# Side-chain replacements in a minibinder against a DUF4142 protein

The target is a DUF4142 domain-containing protein from Methylophilus.

Target sequence: MYSIKRLVLGSAVLGLLCMSLNVNARDVTSSDKRFLKNAAESGNYEVEGSQLALKKSKDADILKFAKMMTEDHTQAAAKVKDLAAKRNVELSKEPSLIQQAKLKYLETKEGTKFDKSYAAGVGVAAHEQTIKLFEDAAEDATDPEIKKFAADTLPVLKKHLEEAKRIDAKVNKDD

Starting binder: ESYEDVEKEINSGKPETPEDQLILFKLLLGVVQKEKKRTQEELAKDDVVDREYLERKLKKLIMMENILKALISRLENQ

The two are predicted to dock like this:
């Protein structure tokens, strides 16, 4: 009686957990949806932040970078929108709430303080986060078109990060 | 979302000082409170679309509001 109760309870719990993890592919599908939503939000953030830079910065390197960010992330956003539409995934037209707060913070800054905050935030930090997001999808996405999109976009994001780091180092040296 | 998740994401822009971090948390609190109010107004309508989604969203916004108030209080008390 004692041994049978322990054996039955242990086996049932372990088997149920294993079956849940293996049978429910929703988490994998939910993961692909979450990638598309996060990619859309991050792209919105990059475009909006770079449009602020085009209005407010007088630094030639930042203006050139902001133009590249606007163009490349608008093009990437079109690809994300196409992937989402084919899968009936609704995308936000806005940055995340945290990203909206960061844009409000950036907007309050002027002159060299704006340039430093843009380079560090929109340039470096946002690209580090987006590269992590895309690396995870390139490795783990189950949808082959999403996986390929993530893998194909990574070289562009890494090139953006390299340029952002150069600009960030330059604007901090002007102190 | 936990305290750690919110703090990690807001700090990814590397605010220069604790004062800058505090400003960012306060700006985020304002954004969250505005979205909470919009969500409450949607739920108050007679012909609400997808009430369960909006109720889950409202719960998350209230939780995030409380986390931010606690983080702000912690920084102001340092």

Every structure and every effect on binding described here comes from computational prediction, not from measurement.

## E9Y/L27E

With E9Y/L27E, predicted binding appears greatly diminished relative to the starting design, which remains the current lead. Binder Tyr9 still touches target Ile98, but the backbone hydrogen bond between Glu9 and target Lys102 disappears. On binder helix 2, Leu27 lies against target Lys104 and Tyr105, whereas Glu27 leaves the tyrosine. A carboxylate probably suits that aromatic surface poorly, although either replacement could be responsible.

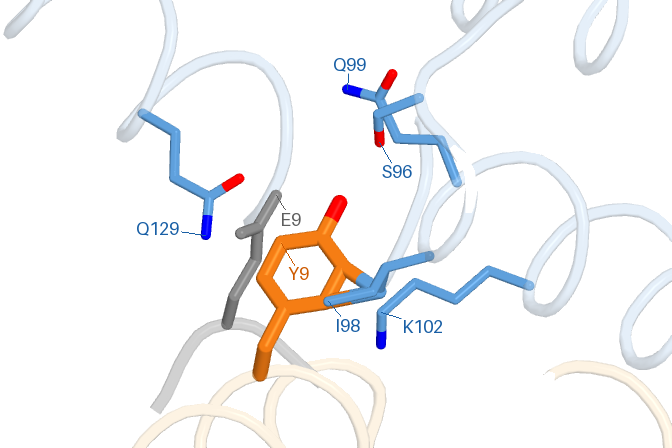
E9Y, with the old side chain gray, the new one orange, and target residues including Ile98 and Lys102 blue. In every panel, a dashed line is a polar contact in that particular model; a bond that most other predictions lack is treated as absent in the text.

## S12E

The predicted change in binding for S12E is negligible. Binder Ser12 hydrogen-bonds to target Lys102 and Gln129; Glu12 keeps only Gln129. Elsewhere, binder Arg38 gains a salt bridge to target Glu94, perhaps offsetting the loss. Ser12 stays.

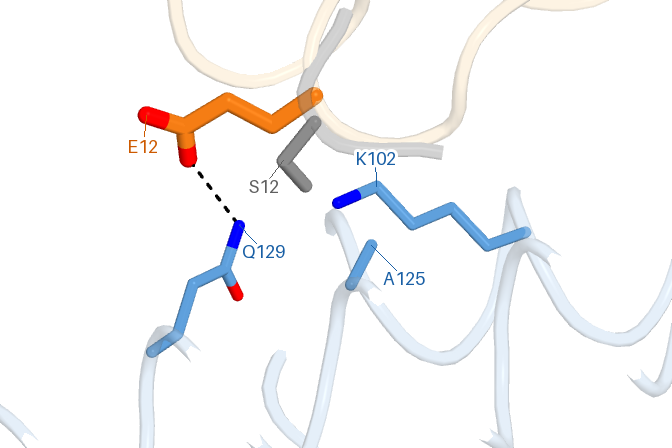
S12E beside target Lys102, Ala125 and Gln129.

## S12F/L24I/L27K

After S12F/L24I/L27K, modelled binding deteriorates sharply, and the variant is dropped. The binder cannot be placed reliably, so its new contacts are unknown. The replacements remove a hydrogen-bonding serine and two leucines that cover target Tyr105, any of which might matter.

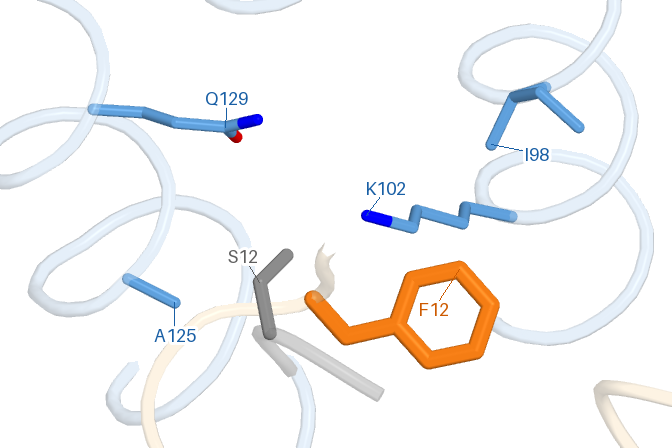
S12F with target Ile98, Lys102, Ala125 and Gln129.

## V32W

If V32W is introduced, the target is expected to find the binder a much looser partner. Binder Val32 only grazes target Leu97. Tryptophan reaches both Leu97 and Ile98, but binder Leu28 loses its contact with Leu97. The bulky indole may crowd out existing packing, so extra contact need not mean a better fit. Val32 stays.

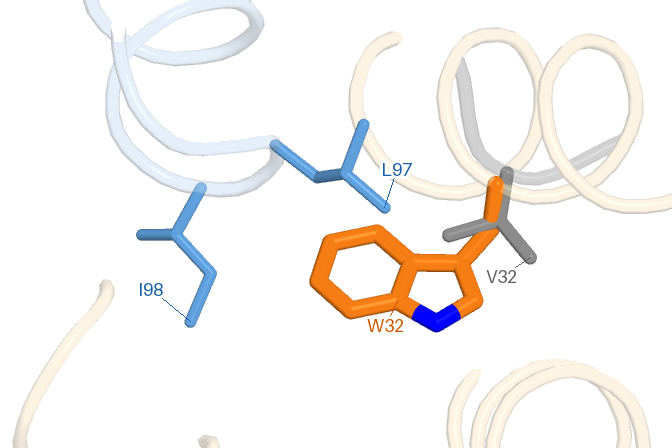
V32W next to target Leu97 and Ile98.

## L28Y

The binder bearing L28Y outperforms the current lead in predicted binding and takes its place. Like the leucine, binder Tyr28 rests on target Leu97, Ile98 and Ala101, and its broad ring may cover this nonpolar patch more fully. Elsewhere, binder Lys14 meets target Ala120, while binder Glu9 loses its hydrogen bond and binder Ile23 slips off target Tyr105.

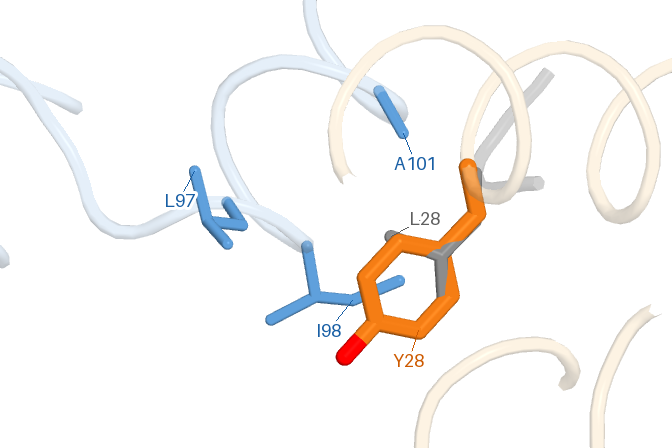
L28Y with target Leu97, Ile98 and Ala101.

## S12D/P15M/E35I

In the presence of S12D/P15M/E35I, computed binding appears much weaker. Binder Asp12 forms a salt bridge with target Lys102, and binder Met15 settles against target Tyr105. However, Ile35 largely gives up the contact Glu35 makes with target Leu97, and binder Asp20 loses a salt bridge to target Lys109. These losses may outweigh the gains; none of the replacements is kept.

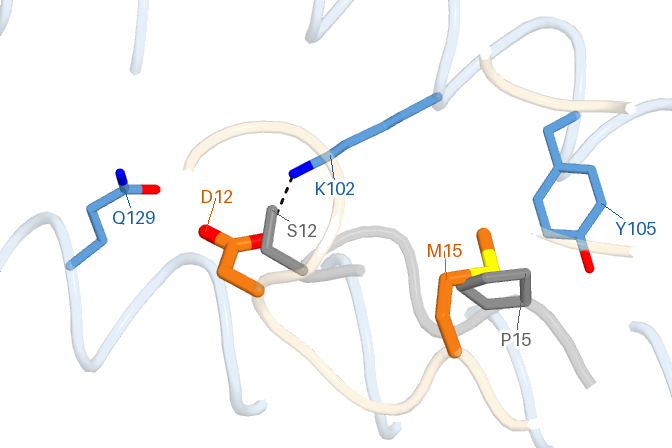
S12D/P15M near target Lys102, Tyr105 and Gln129.

## I10V/E16M/R38W

For I10V/E16M/R38W, the prediction shows essentially no change in binding. Binder position 10 stays at the margin of the interface. Met16 adds packing against target Tyr105, while Trp38 forfeits the arginine's salt bridge to target Glu94 and finds no lasting partner. The effects may cancel or each be small, and the current lead stands.

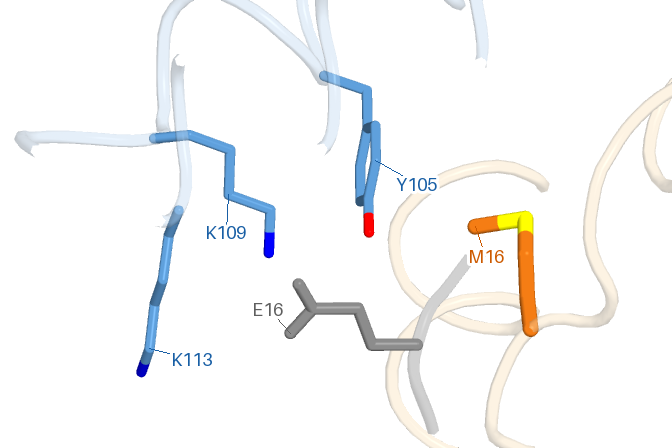
E16M with target Tyr105, Lys109 and Lys113.

## I10D/Y28M

Predicted binding falls steeply after I10D/Y28M, and no dependable arrangement of the complex emerges. Met28 removes the binder's ring from target Leu97, Ile98 and Ala101. Binder Ile10 scarcely meets the target, so a charge there might instead disturb the binder's own fold. The two effects cannot be separated, and both replacements are discarded.

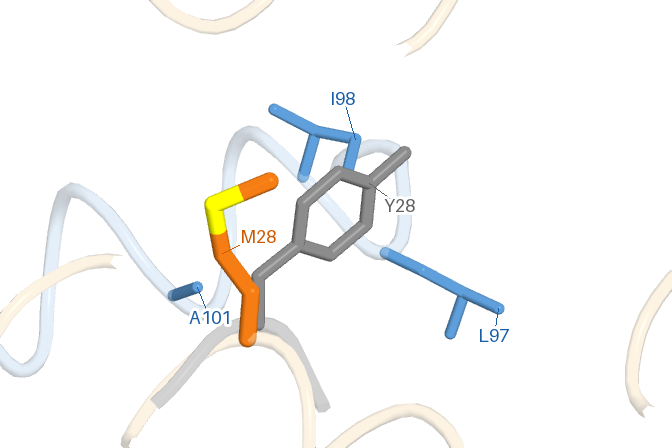
Y28M with target Leu97, Ile98 and Ala101.

## S12P/P15L

With S12P/P15L built in, the binder is expected to be a looser partner, so the current lead stays. Neither new residue holds a contact with the target. The hydrogen bond from binder Ser12 to target Lys102 goes, as does the salt bridge from binder Asp20 to target Lys109. Proline lacks a backbone amide hydrogen and may distort the end of helix 1.

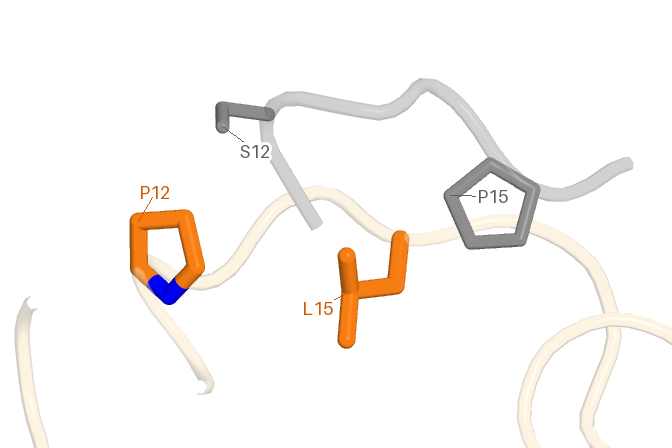
S12P/P15L, with the old binder overlaid on the new pose and no target residue near enough to draw.

## Y28N/V31L

The variant carrying Y28N/V31L surpasses the current lead in modelled binding, and both replacements go forward. Binder Asn28 keeps target Ile98 and Ala101 but releases Leu97. Binder Leu31 exchanges the valine's contact with Leu97 for Ala101, while retaining target Gln100 and Lys104. Leucine reaches further and favors helices more than valine does, though this pair alone cannot assign credit.

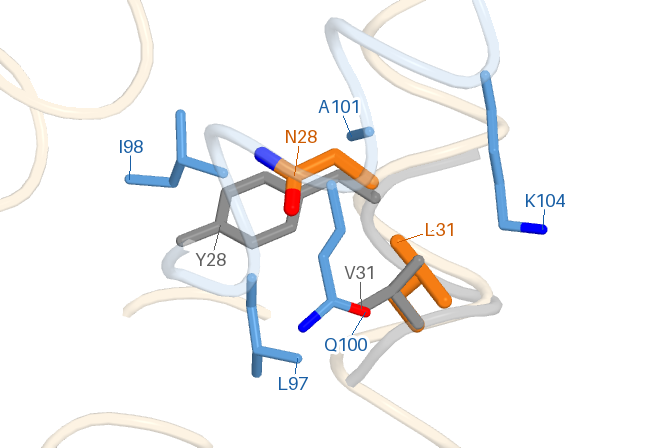
Y28N/V31L against target Leu97, Ile98, Gln100, Ala101 and Lys104.

## L31V

With L31V present, predicted binding appears diminished. Binder Val31 returns to target Leu97 and keeps Lys104, but loses Gln100 and Ala101. This reversal isolates position 31: alongside Asn28, leucine is preferred, plausibly because it spans adjacent turns of the target helix. Leu31 is retained.

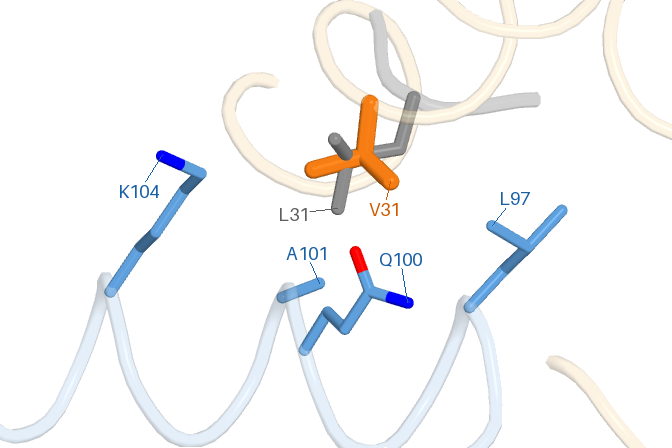
L31V with target Leu97, Gln100, Ala101 and Lys104.

## K8A/L24Y/N28Y

The computed effect of K8A/L24Y/N28Y is an increase in binding, making this variant the current lead. Binder Tyr24 occupies the leucine's place on target Ala101, Lys102 and Tyr105, and binder Tyr28 recovers target Leu97. Position 8 has no persistent target contact before or after. The rings are therefore the likelier contributors, apparently outweighing the hydrogen bonds that binder Ser12 loses.

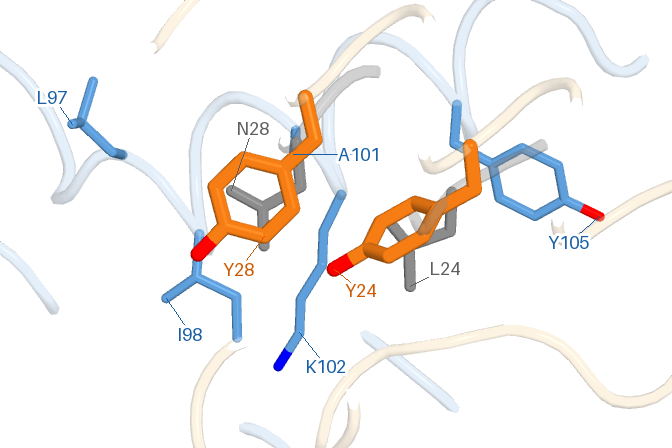
L24Y/N28Y along target Leu97, Ile98, Ala101, Lys102 and Tyr105.

## Y24L

After Y24L, predicted binding deteriorates. Binder Leu24 keeps target Lys102 and Tyr105 but misses Ala101, and binder Pro15 and Ile23 come away from Tyr105. New contacts from helix 1, including a salt bridge between binder Glu9 and target Lys102, do not compensate. Tyr24 thus contributes in its own right, perhaps by organizing the packing around Tyr105, and is kept.

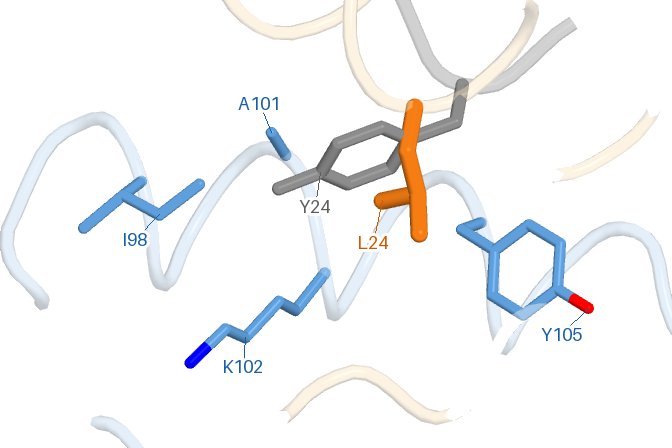
Y24L with target Ile98, Ala101, Lys102 and Tyr105.

## G13V/L27S/E35L

If G13V/L27S/E35L is introduced, the target is predicted to hold the binder far more loosely, and the variant is set aside. Binder Val13 leans on target Lys102, and Leu35 preserves the contact with target Leu97. The short, polar Ser27 keeps target Lys104 but loses Tyr105. Every variant replacing Leu27 has fared badly, which implicates that position, although other replacements always accompany it.

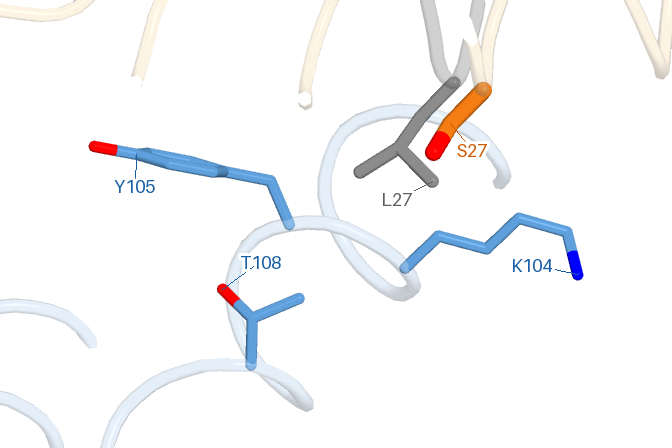
L27S beside target Lys104, Tyr105 and Thr108.

## P15F

The binder bearing P15F underperforms the current lead in computed binding. Both proline and phenylalanine touch target Tyr105 from the binder's loop, but with Phe15, binder Asp20 loses its hydrogen bond to that tyrosine. The larger ring, or the loss of proline's rigidity, may rearrange this corner of the interface. Pro15 stays.

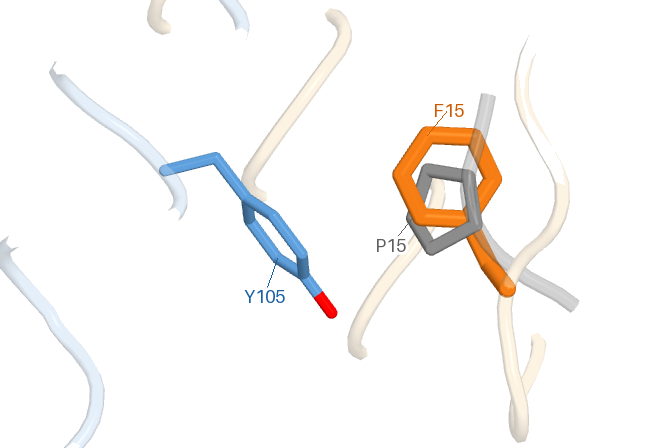
P15F next to target Tyr105.

## D20G

In the presence of D20G, predicted binding appears unaffected, and the current lead is kept. Binder Asp20 both touches and hydrogen-bonds to target Tyr105, whereas glycine hardly reaches it. The bond seems dispensable, perhaps because water can take its place. Its loss alone is therefore unlikely to explain the P15F result.

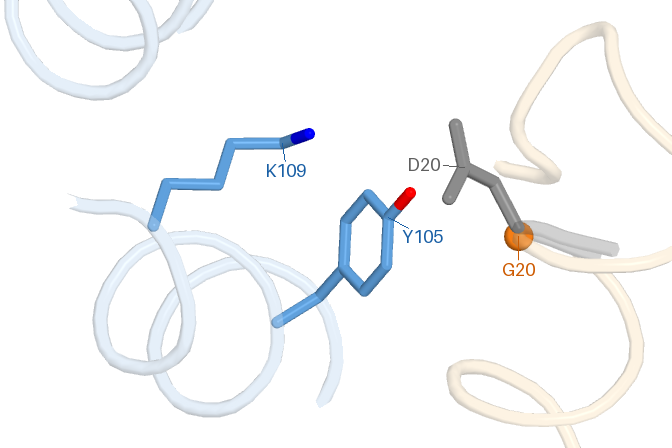
D20G near target Tyr105 and Lys109.

## The resulting design: K8A/L24Y/L28Y/V31L

The best design overall is predicted to bind far better than the start, and its interface is modelled with confidence.

Final binder: ESYEDVEAEINSGKPETPEDQLIYFKLYLGLVQKEKKRTQEELAKDDVVDREYLERKLKKLIMMENILKALISRLENQ

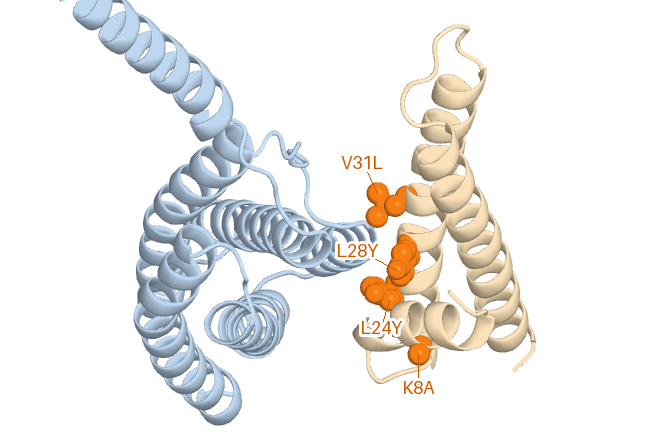
The whole final complex, with the target pale blue, the binder pale orange, and side chains that differ from the start as orange spheres.

## What this target wants from a binder

The predictions favor a binder helix that lays aromatic and aliphatic side chains along the target helix from Leu97 to Tyr105. Tyrosine suits binder position 24, over target Ala101, Lys102 and Tyr105, and position 28, over target Leu97, Ile98 and Ala101, although asparagine there is workable alongside Leu31. Leucine suits position 31, reaching target Gln100, Ala101 and Lys104. Single replacements support all three choices; the case for binder Leu27, against target Lys104 and Tyr105, rests on combined ones.

Around this core, binder Pro15 and Ile23 flank target Tyr105, Glu35 touches target Leu97, and Arg38 pairs with target Glu94. Polar contacts from binder positions 12, 20 and 38 appear more negotiable, and an added salt bridge does not guarantee better predicted binding.

The predictions disfavor tryptophan at binder position 32 and phenylalanine in place of Pro15. Less directly, they also argue against charged or small polar residues at position 27 and proline at position 12.